# Substitutions in a nanobody directed at ribonuclease H

The target was ribonuclease H from Pseudomonadota: MTTEDRVEIYTDGACKGNPGPGGWGALMRYKGKEKELFGGERGTTNNRMEIMAVIRALAALNRPCKVVVYTDSQYVQKGISEWIHGWKARGWKTAAKEPVKNADLWQQLDAERNRHLDVEWRWVKGHAGHEFNERADQLANKGVESV

The starting nanobody, numbered sequentially along its chain, was: EVQLVESGGGVVQPGGSLRLSCAASGFRYRVYDFYWYRQAAGIERELIASISLTGYTYYVDSVKGRFTISRDNSENTMYLQMNSLRAEDTGLYYCAREPGIDIDPDGKITRSPIYWGQGTLVTVSS

All structures and binding effects were predictions from computer-built complexes, not measurements.

## The CDR3 and CDR2 contacts

In step 1, G107D likely made a much poorer binder than the starting design, which remained the baseline. Gly107 in CDR3 had only grazed target Tyr30, Lys31 and Lys33. The variant could not be placed reliably on the target, and those faint contacts did not explain why.

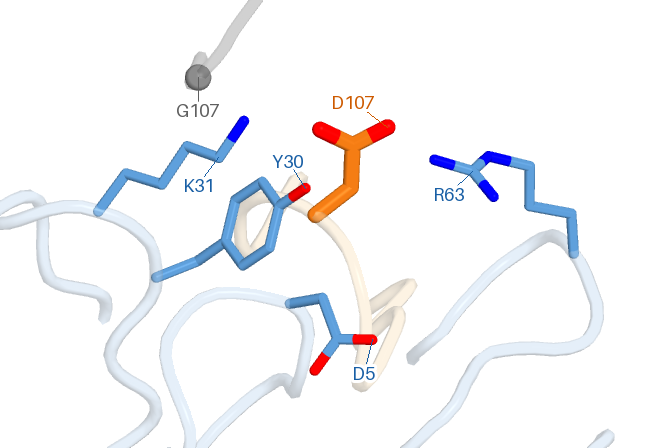
G107D overlaid on the baseline pose near target Tyr30 and Lys31, with the old residue gray, the new one orange and target residues blue. Throughout, dashed lines are the polar contacts of just the one model drawn; a bond that most other predictions lack is treated as absent in the text.

When step 2 introduced I101T, predicted binding fell sharply. Ile101 in CDR3 had nestled against target Met28, Lys35, Ala60 and Leu61, while its backbone hydrogen-bonded to those of Ala60 and Asn62. No dependable complex emerged, but the smaller, polar threonine probably suited this largely nonpolar pocket poorly.

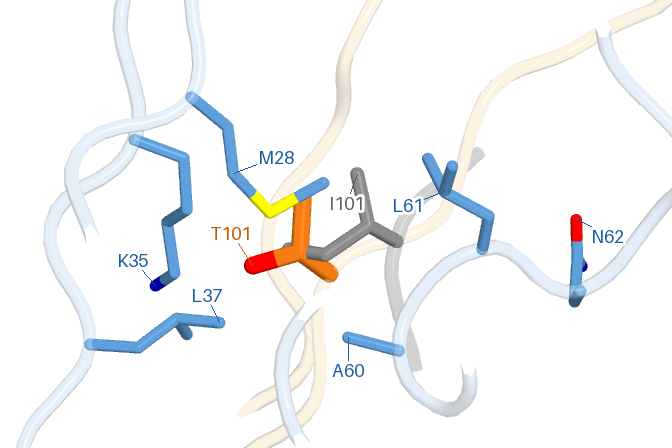
I101T among target Met28, Lys35, Ala60 and Leu61.

The computed effect of T54I in step 3 was strongly unfavorable. Thr54 in CDR2 had hydrogen-bonded to target Glu41. Isoleucine has no hydroxyl to offer a carboxylate, a plausible cause, although the variant's position remained uncertain.

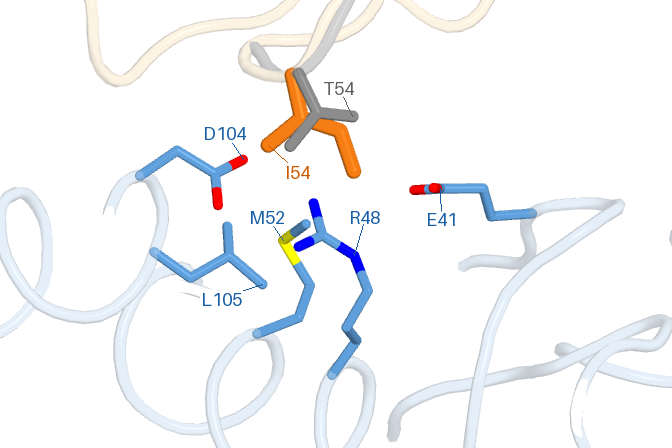
T54I overlaid on the baseline pose near target Glu41, Arg48 and Met52.

Predicted binding under I101F+D104N, in step 4, was severely impaired, and no convincing pose was found. Phenylalanine may have been too bulky for the pocket that held binder Ile101. Binder Asp104 had merely brushed target Tyr30 and Arg63, but its share of the loss could not be separated.

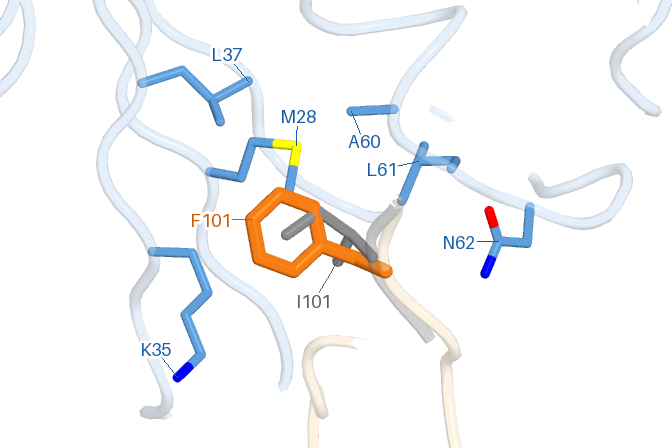
I101F among target Met28, Lys35, Leu37 and Ala60.

## CDR1 and the target helices

In step 5, R28I seemed to hurt predicted binding badly. Arg28 in CDR1 had formed a salt bridge with target Glu112 while lying against the similarly charged Arg115. The new arrangement was unresolved, but isoleucine could not keep the bridge, on which this baseline may have depended.

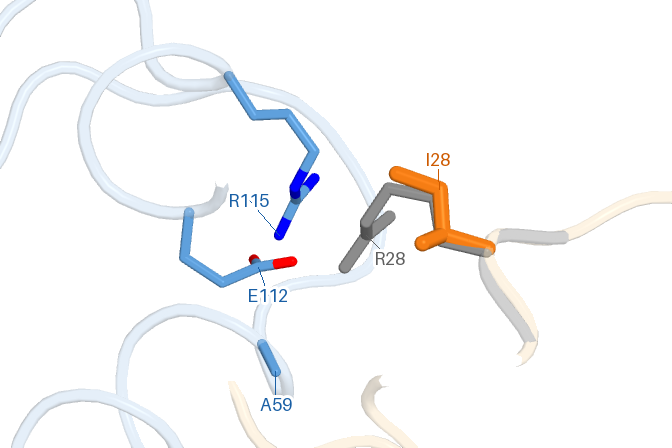
R28I overlaid on the baseline pose near target Glu112 and Arg115.

The main finding for R28G+S112D, in step 6, was a greatly weakened predicted interaction, with no trustworthy pose. Glycine removed the side chain that reached target Glu112, while aspartate added charge where binder Ser112 had skimmed target Asn62. Either could have contributed.

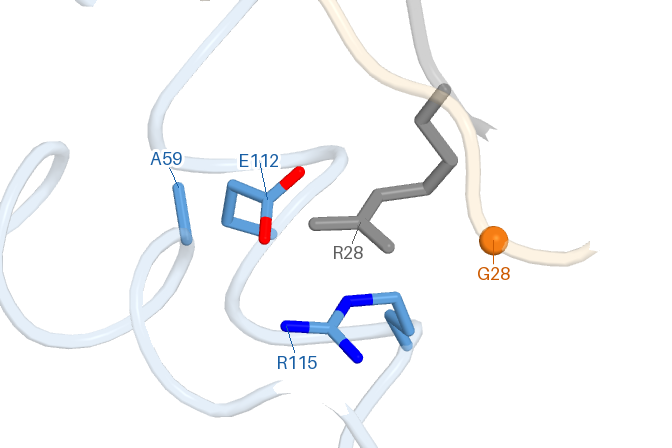
R28G overlaid on the baseline pose near target Glu112 and Arg115.

In step 7, Y32H likely made a much better binder, and it became the baseline. Tyr32 in CDR1 had hydrogen-bonded to the backbone of target Ala59, whereas histidine rested against that residue. Binder Arg28 gained a hydrogen bond to target Gln108, and its charge no longer lay close to that of Arg115. Binder Arg30 also met Gln108, and binder Tyr115 hydrogen-bonded to target Asn62. The smaller ring may have let the loops settle more comfortably.

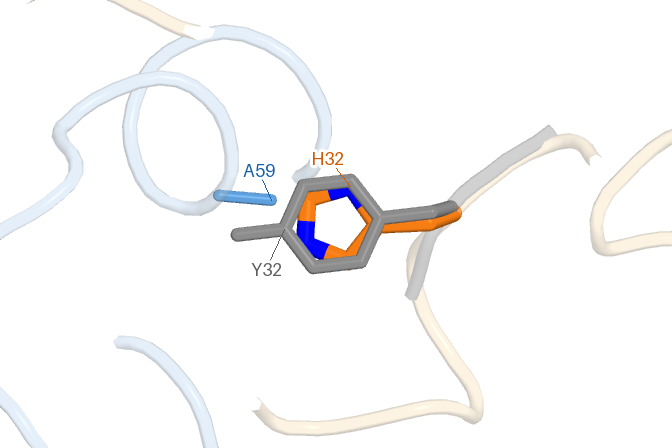
Y32H beside target Ala59.

## CDR2 beside target Glu41

The computed effect of T54I+R111P in step 8 was strongly unfavorable relative to the new baseline. Isoleucine again removed the hydroxyl that bonded to target Glu41, and proline could not be expected to keep the hydrogen bond from binder Arg111 to the backbone of target Glu36. Without a reliable complex, both explanations remained tentative.

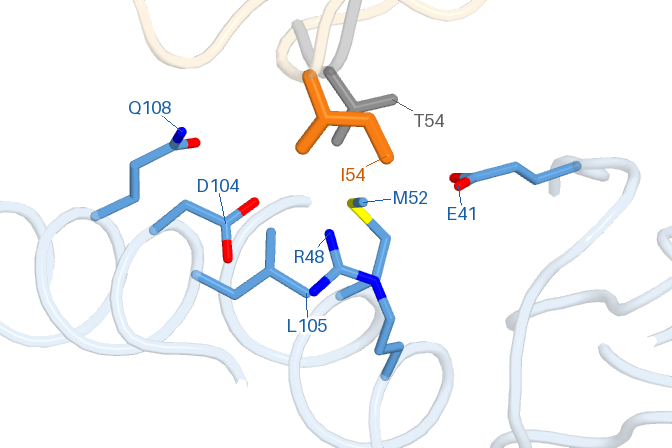
T54I near target Glu41, Arg48 and Met52.

Predicted binding under T54H, in step 9, was severely impaired, and the binder's placement was uncertain. Histidine can form hydrogen bonds, so polarity alone appeared insufficient. Reaching target Glu41 probably depended on threonine's compact shape as well.

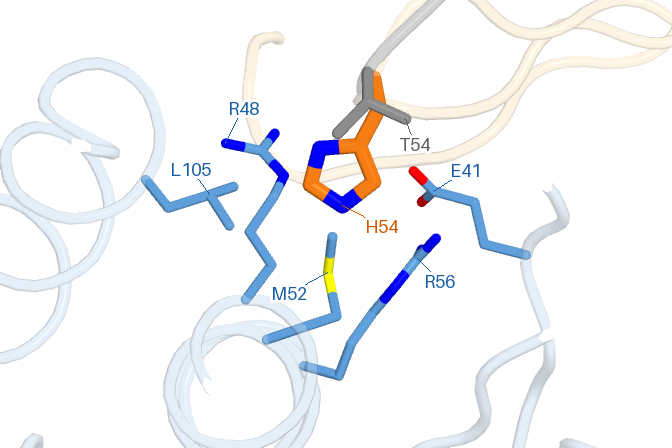
T54H overlaid on the baseline pose near target Glu41, Met52 and Arg56.

## The CDR1 edge and the CDR3 loop

In step 10, R28I+G107D seemed to help predicted binding, and both substitutions joined Y32H in the baseline. Binder Ile28 gave up arginine's polar links to target Gln108 and Glu112 and lay against Ala111 and Arg115. Binder Asp107 formed a salt bridge with target Lys31, which glycine had hardly reached. Elsewhere, hydrogen bonds appeared from the backbone of binder Arg30 to target Gln108 and from binder Ser112 to target Asn62. Binder Ile101 lost contact with target Leu61, and binder Arg111 lost its bond to target Glu36.

Each substitution alone had fared very badly in the starting design. The reversal could have come from His32, from the pairing, or from both.

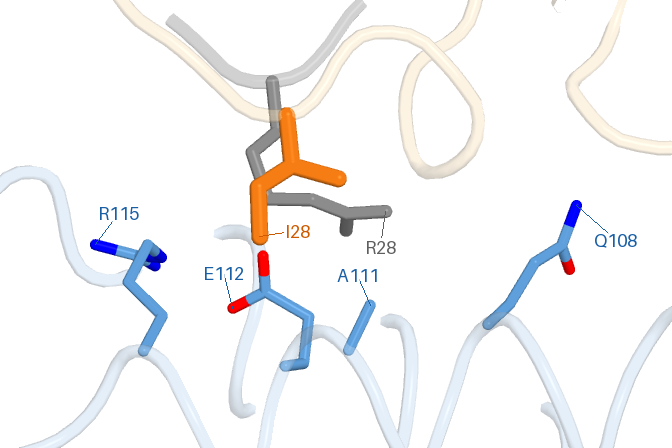
R28I near target Gln108, Ala111, Glu112 and Arg115.

The central result for I101P+R111H, in step 11, was a much weaker predicted interaction, with no credible pose. Binder Ile101 had still filled its pocket, which now included target Leu37, and paired with the target backbone. Proline lacks an amide hydrogen and probably disturbed that pairing. Binder Arg111 had only grazed target Lys35, Glu36 and Leu37, though its replacement may also have mattered.

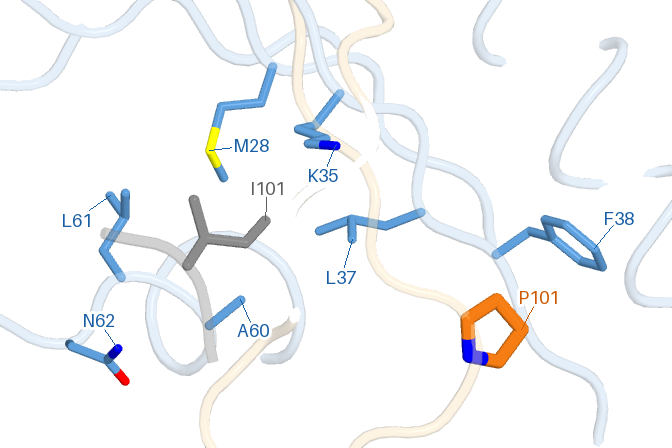
I101P overlaid on the baseline pose near target Met28, Leu37, Ala60 and Asn62.

In step 12, E98H likely made a far poorer binder than the baseline. Glu98 in CDR3 had formed a salt bridge with target Arg56. The variant could not be positioned with confidence, but a mostly neutral histidine would be a poor replacement for that negative charge.

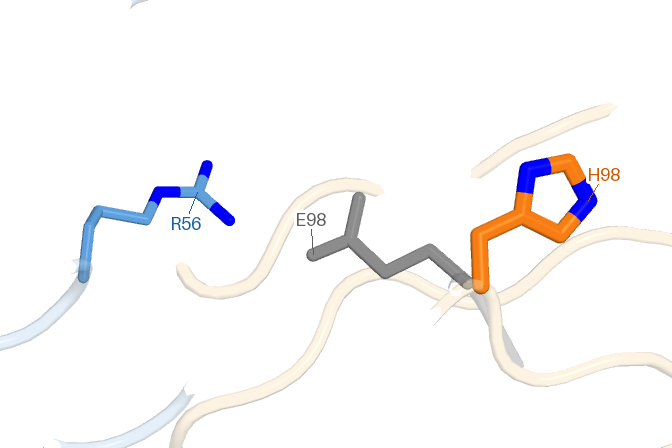
E98H overlaid on the baseline pose beside target Arg56.

When step 13 introduced G100A+I101T, predicted binding dropped steeply and no clear complex emerged. Threonine presumably served the pocket around target Met28 as poorly as in step 2. Binder Gly100 had scarcely met target Ala60 and Asn62, but alanine might also have restricted the loop's backbone.

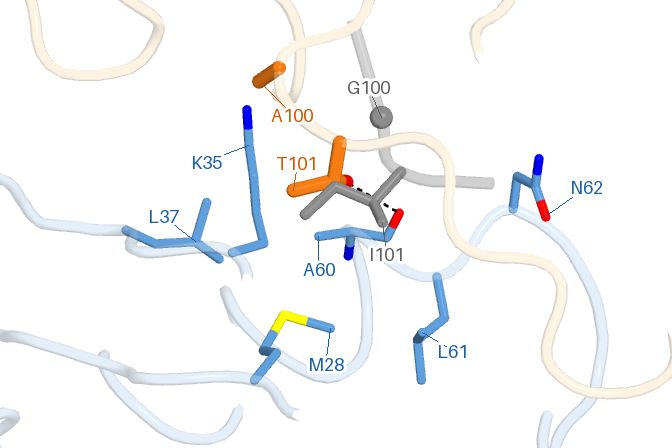
G100A+I101T near target Met28, Leu37, Ala60 and Asn62.

The computed effect of I109E in step 14 was strongly unfavorable. Ile109 in CDR3 had leaned on target Lys33 and Lys35. Glutamate kept the Lys35 contact and formed a salt bridge with Lys33, while binder Pro105 gained contact with target Tyr30 and Lys31. However, binder Asp107 lost its bridge to target Lys31, and binder Ser112 its bond to target Asn62. The new charge pair apparently came at the expense of the surrounding loop.

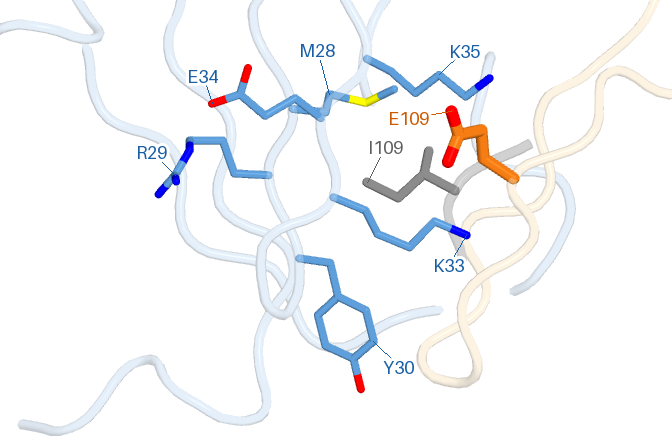
I109E near target Tyr30, Lys33 and Lys35.

## Around target Arg56

Predicted binding under L53W+T54K, in step 15, was severely impaired. Leu53 in CDR2 had sat against target Met52 and Arg56, next to the bond from binder Thr54 to target Glu41. Although lysine could in principle pair with glutamate, both replacements were larger and may have crowded the site. No reliable pose was available to confirm this.

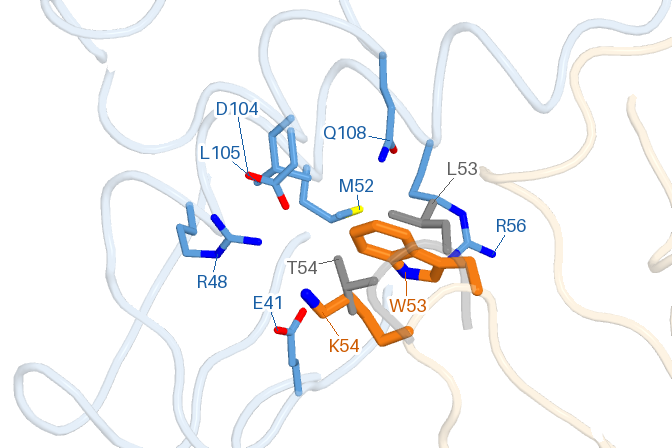
L53W+T54K near target Glu41, Met52 and Arg56.

In step 16, D33S seemed to hurt predicted binding greatly. Asp33 in CDR1 had made a salt bridge with target Arg56, which the short, neutral serine hardly reached. No other contact changed, so the missing charge pair was the likely cause.

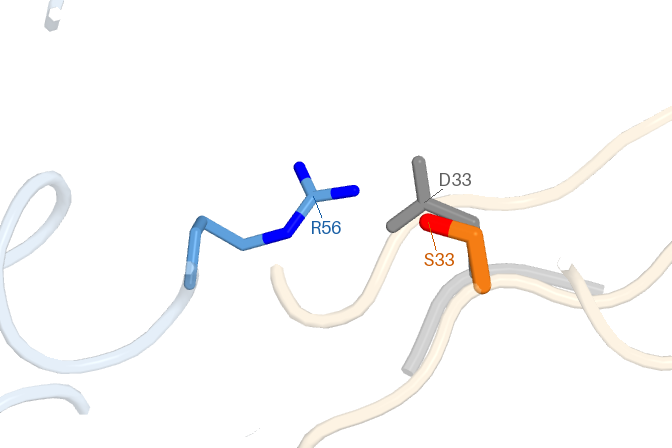
D33S beside target Arg56.

## CDR3 along the target strands and Asn62 loop

The point to note about K108N+I109L, in step 17, was that it strengthened the predicted interaction, and both substitutions entered the baseline. Binder Lys108 had lacked a steady partner, whereas asparagine hydrogen-bonded to target Lys33 and removed a positive charge near a lysine-rich surface. Binder Leu109 left Lys33 and spread across target Met28, Arg29, Tyr30, Glu34 and Lys35, suggesting that its branching fitted these strands better.

Binder Asp102 and Asp107 gained packing against target Asn62 and Tyr30, respectively, while binder Ile103 lost its contacts with target Val7, Leu61 and Arg63. Neither substitution could be credited alone.

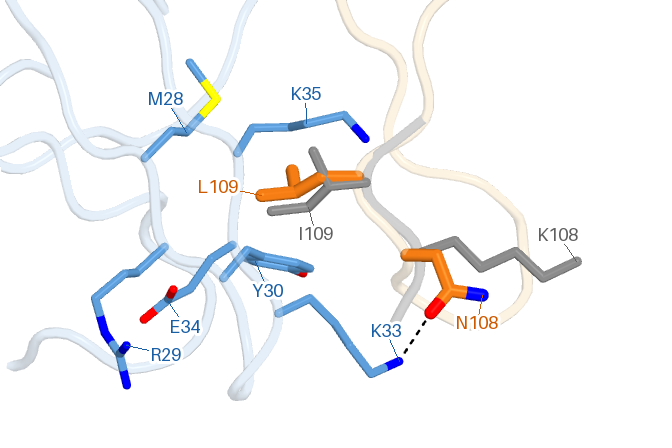
K108N+I109L near target Met28, Tyr30, Lys33 and Lys35.

In step 18, D102T+Y115N likely made a poorer binder than the baseline. Binder Thr102 kept aspartate's hydrogen bond to target Asn62 but not its packing, and the shorter Asn115 lost tyrosine's bond to the same residue. The backbone of binder Leu53 also lost a hydrogen bond to target Gln108. A looser hold around Asn62 was a plausible cause, with either substitution potentially responsible.

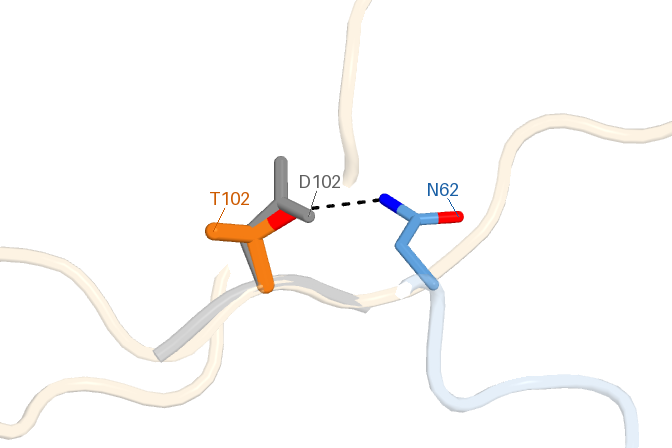
D102T beside target Asn62.

## The whole interface

The best design carried R28I+Y32H+G107D+K108N+I109L and was predicted to bind far better than the starting nanobody, in a confidently modelled complex: EVQLVESGGGVVQPGGSLRLSCAASGFIYRVHDFYWYRQAAGIERELIASISLTGYTYYVDSVKGRFTISRDNSENTMYLQMNSLRAEDTGLYYCAREPGIDIDPDDNLTRSPIYWGQGTLVTVSS

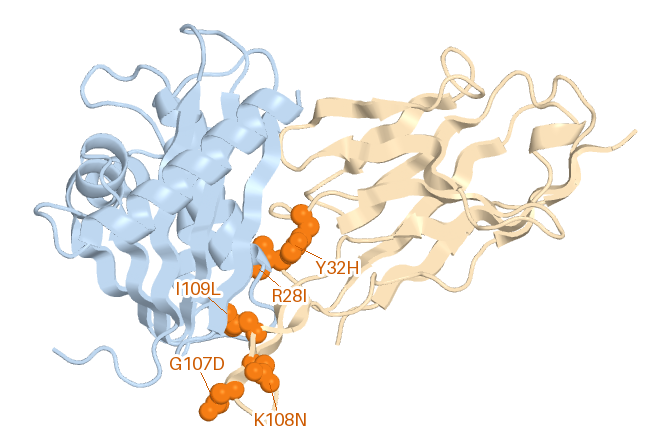
The final complex, with the target pale blue, the binder pale orange and the side chains that differ from the start as orange spheres.

Along the target helices, the predictions favored an acidic binder residue at 33 facing target Arg56, and histidine over tyrosine at 32 against target Ala59. They also favored keeping binder Glu98, although its salt bridge was not among the final contacts. In CDR2, they preferred the small, hydroxyl-bearing Thr54 beside target Glu41, with binder Leu53 retained against target Met52.

In CDR3, the predictions favored aliphatic side chains at 101 and 109: isoleucine in the pocket by target Met28, with its backbone free to pair, and leucine across the strands. Polar binder residues surrounded these, with Asp107 and Asn108 meeting target lysines and Asp102, Ser112 and Tyr115 meeting target Asn62. Binder Ile28 and Asp107 were favored only when introduced together in a design containing His32.

The binder substitutions to avoid, on these predictions, were those that neutralized 33 or 98, enlarged 54, made 101 polar or put a negative charge at 109. An aromatic ring or proline at 101 was also suspect, though each was tried only alongside another substitution.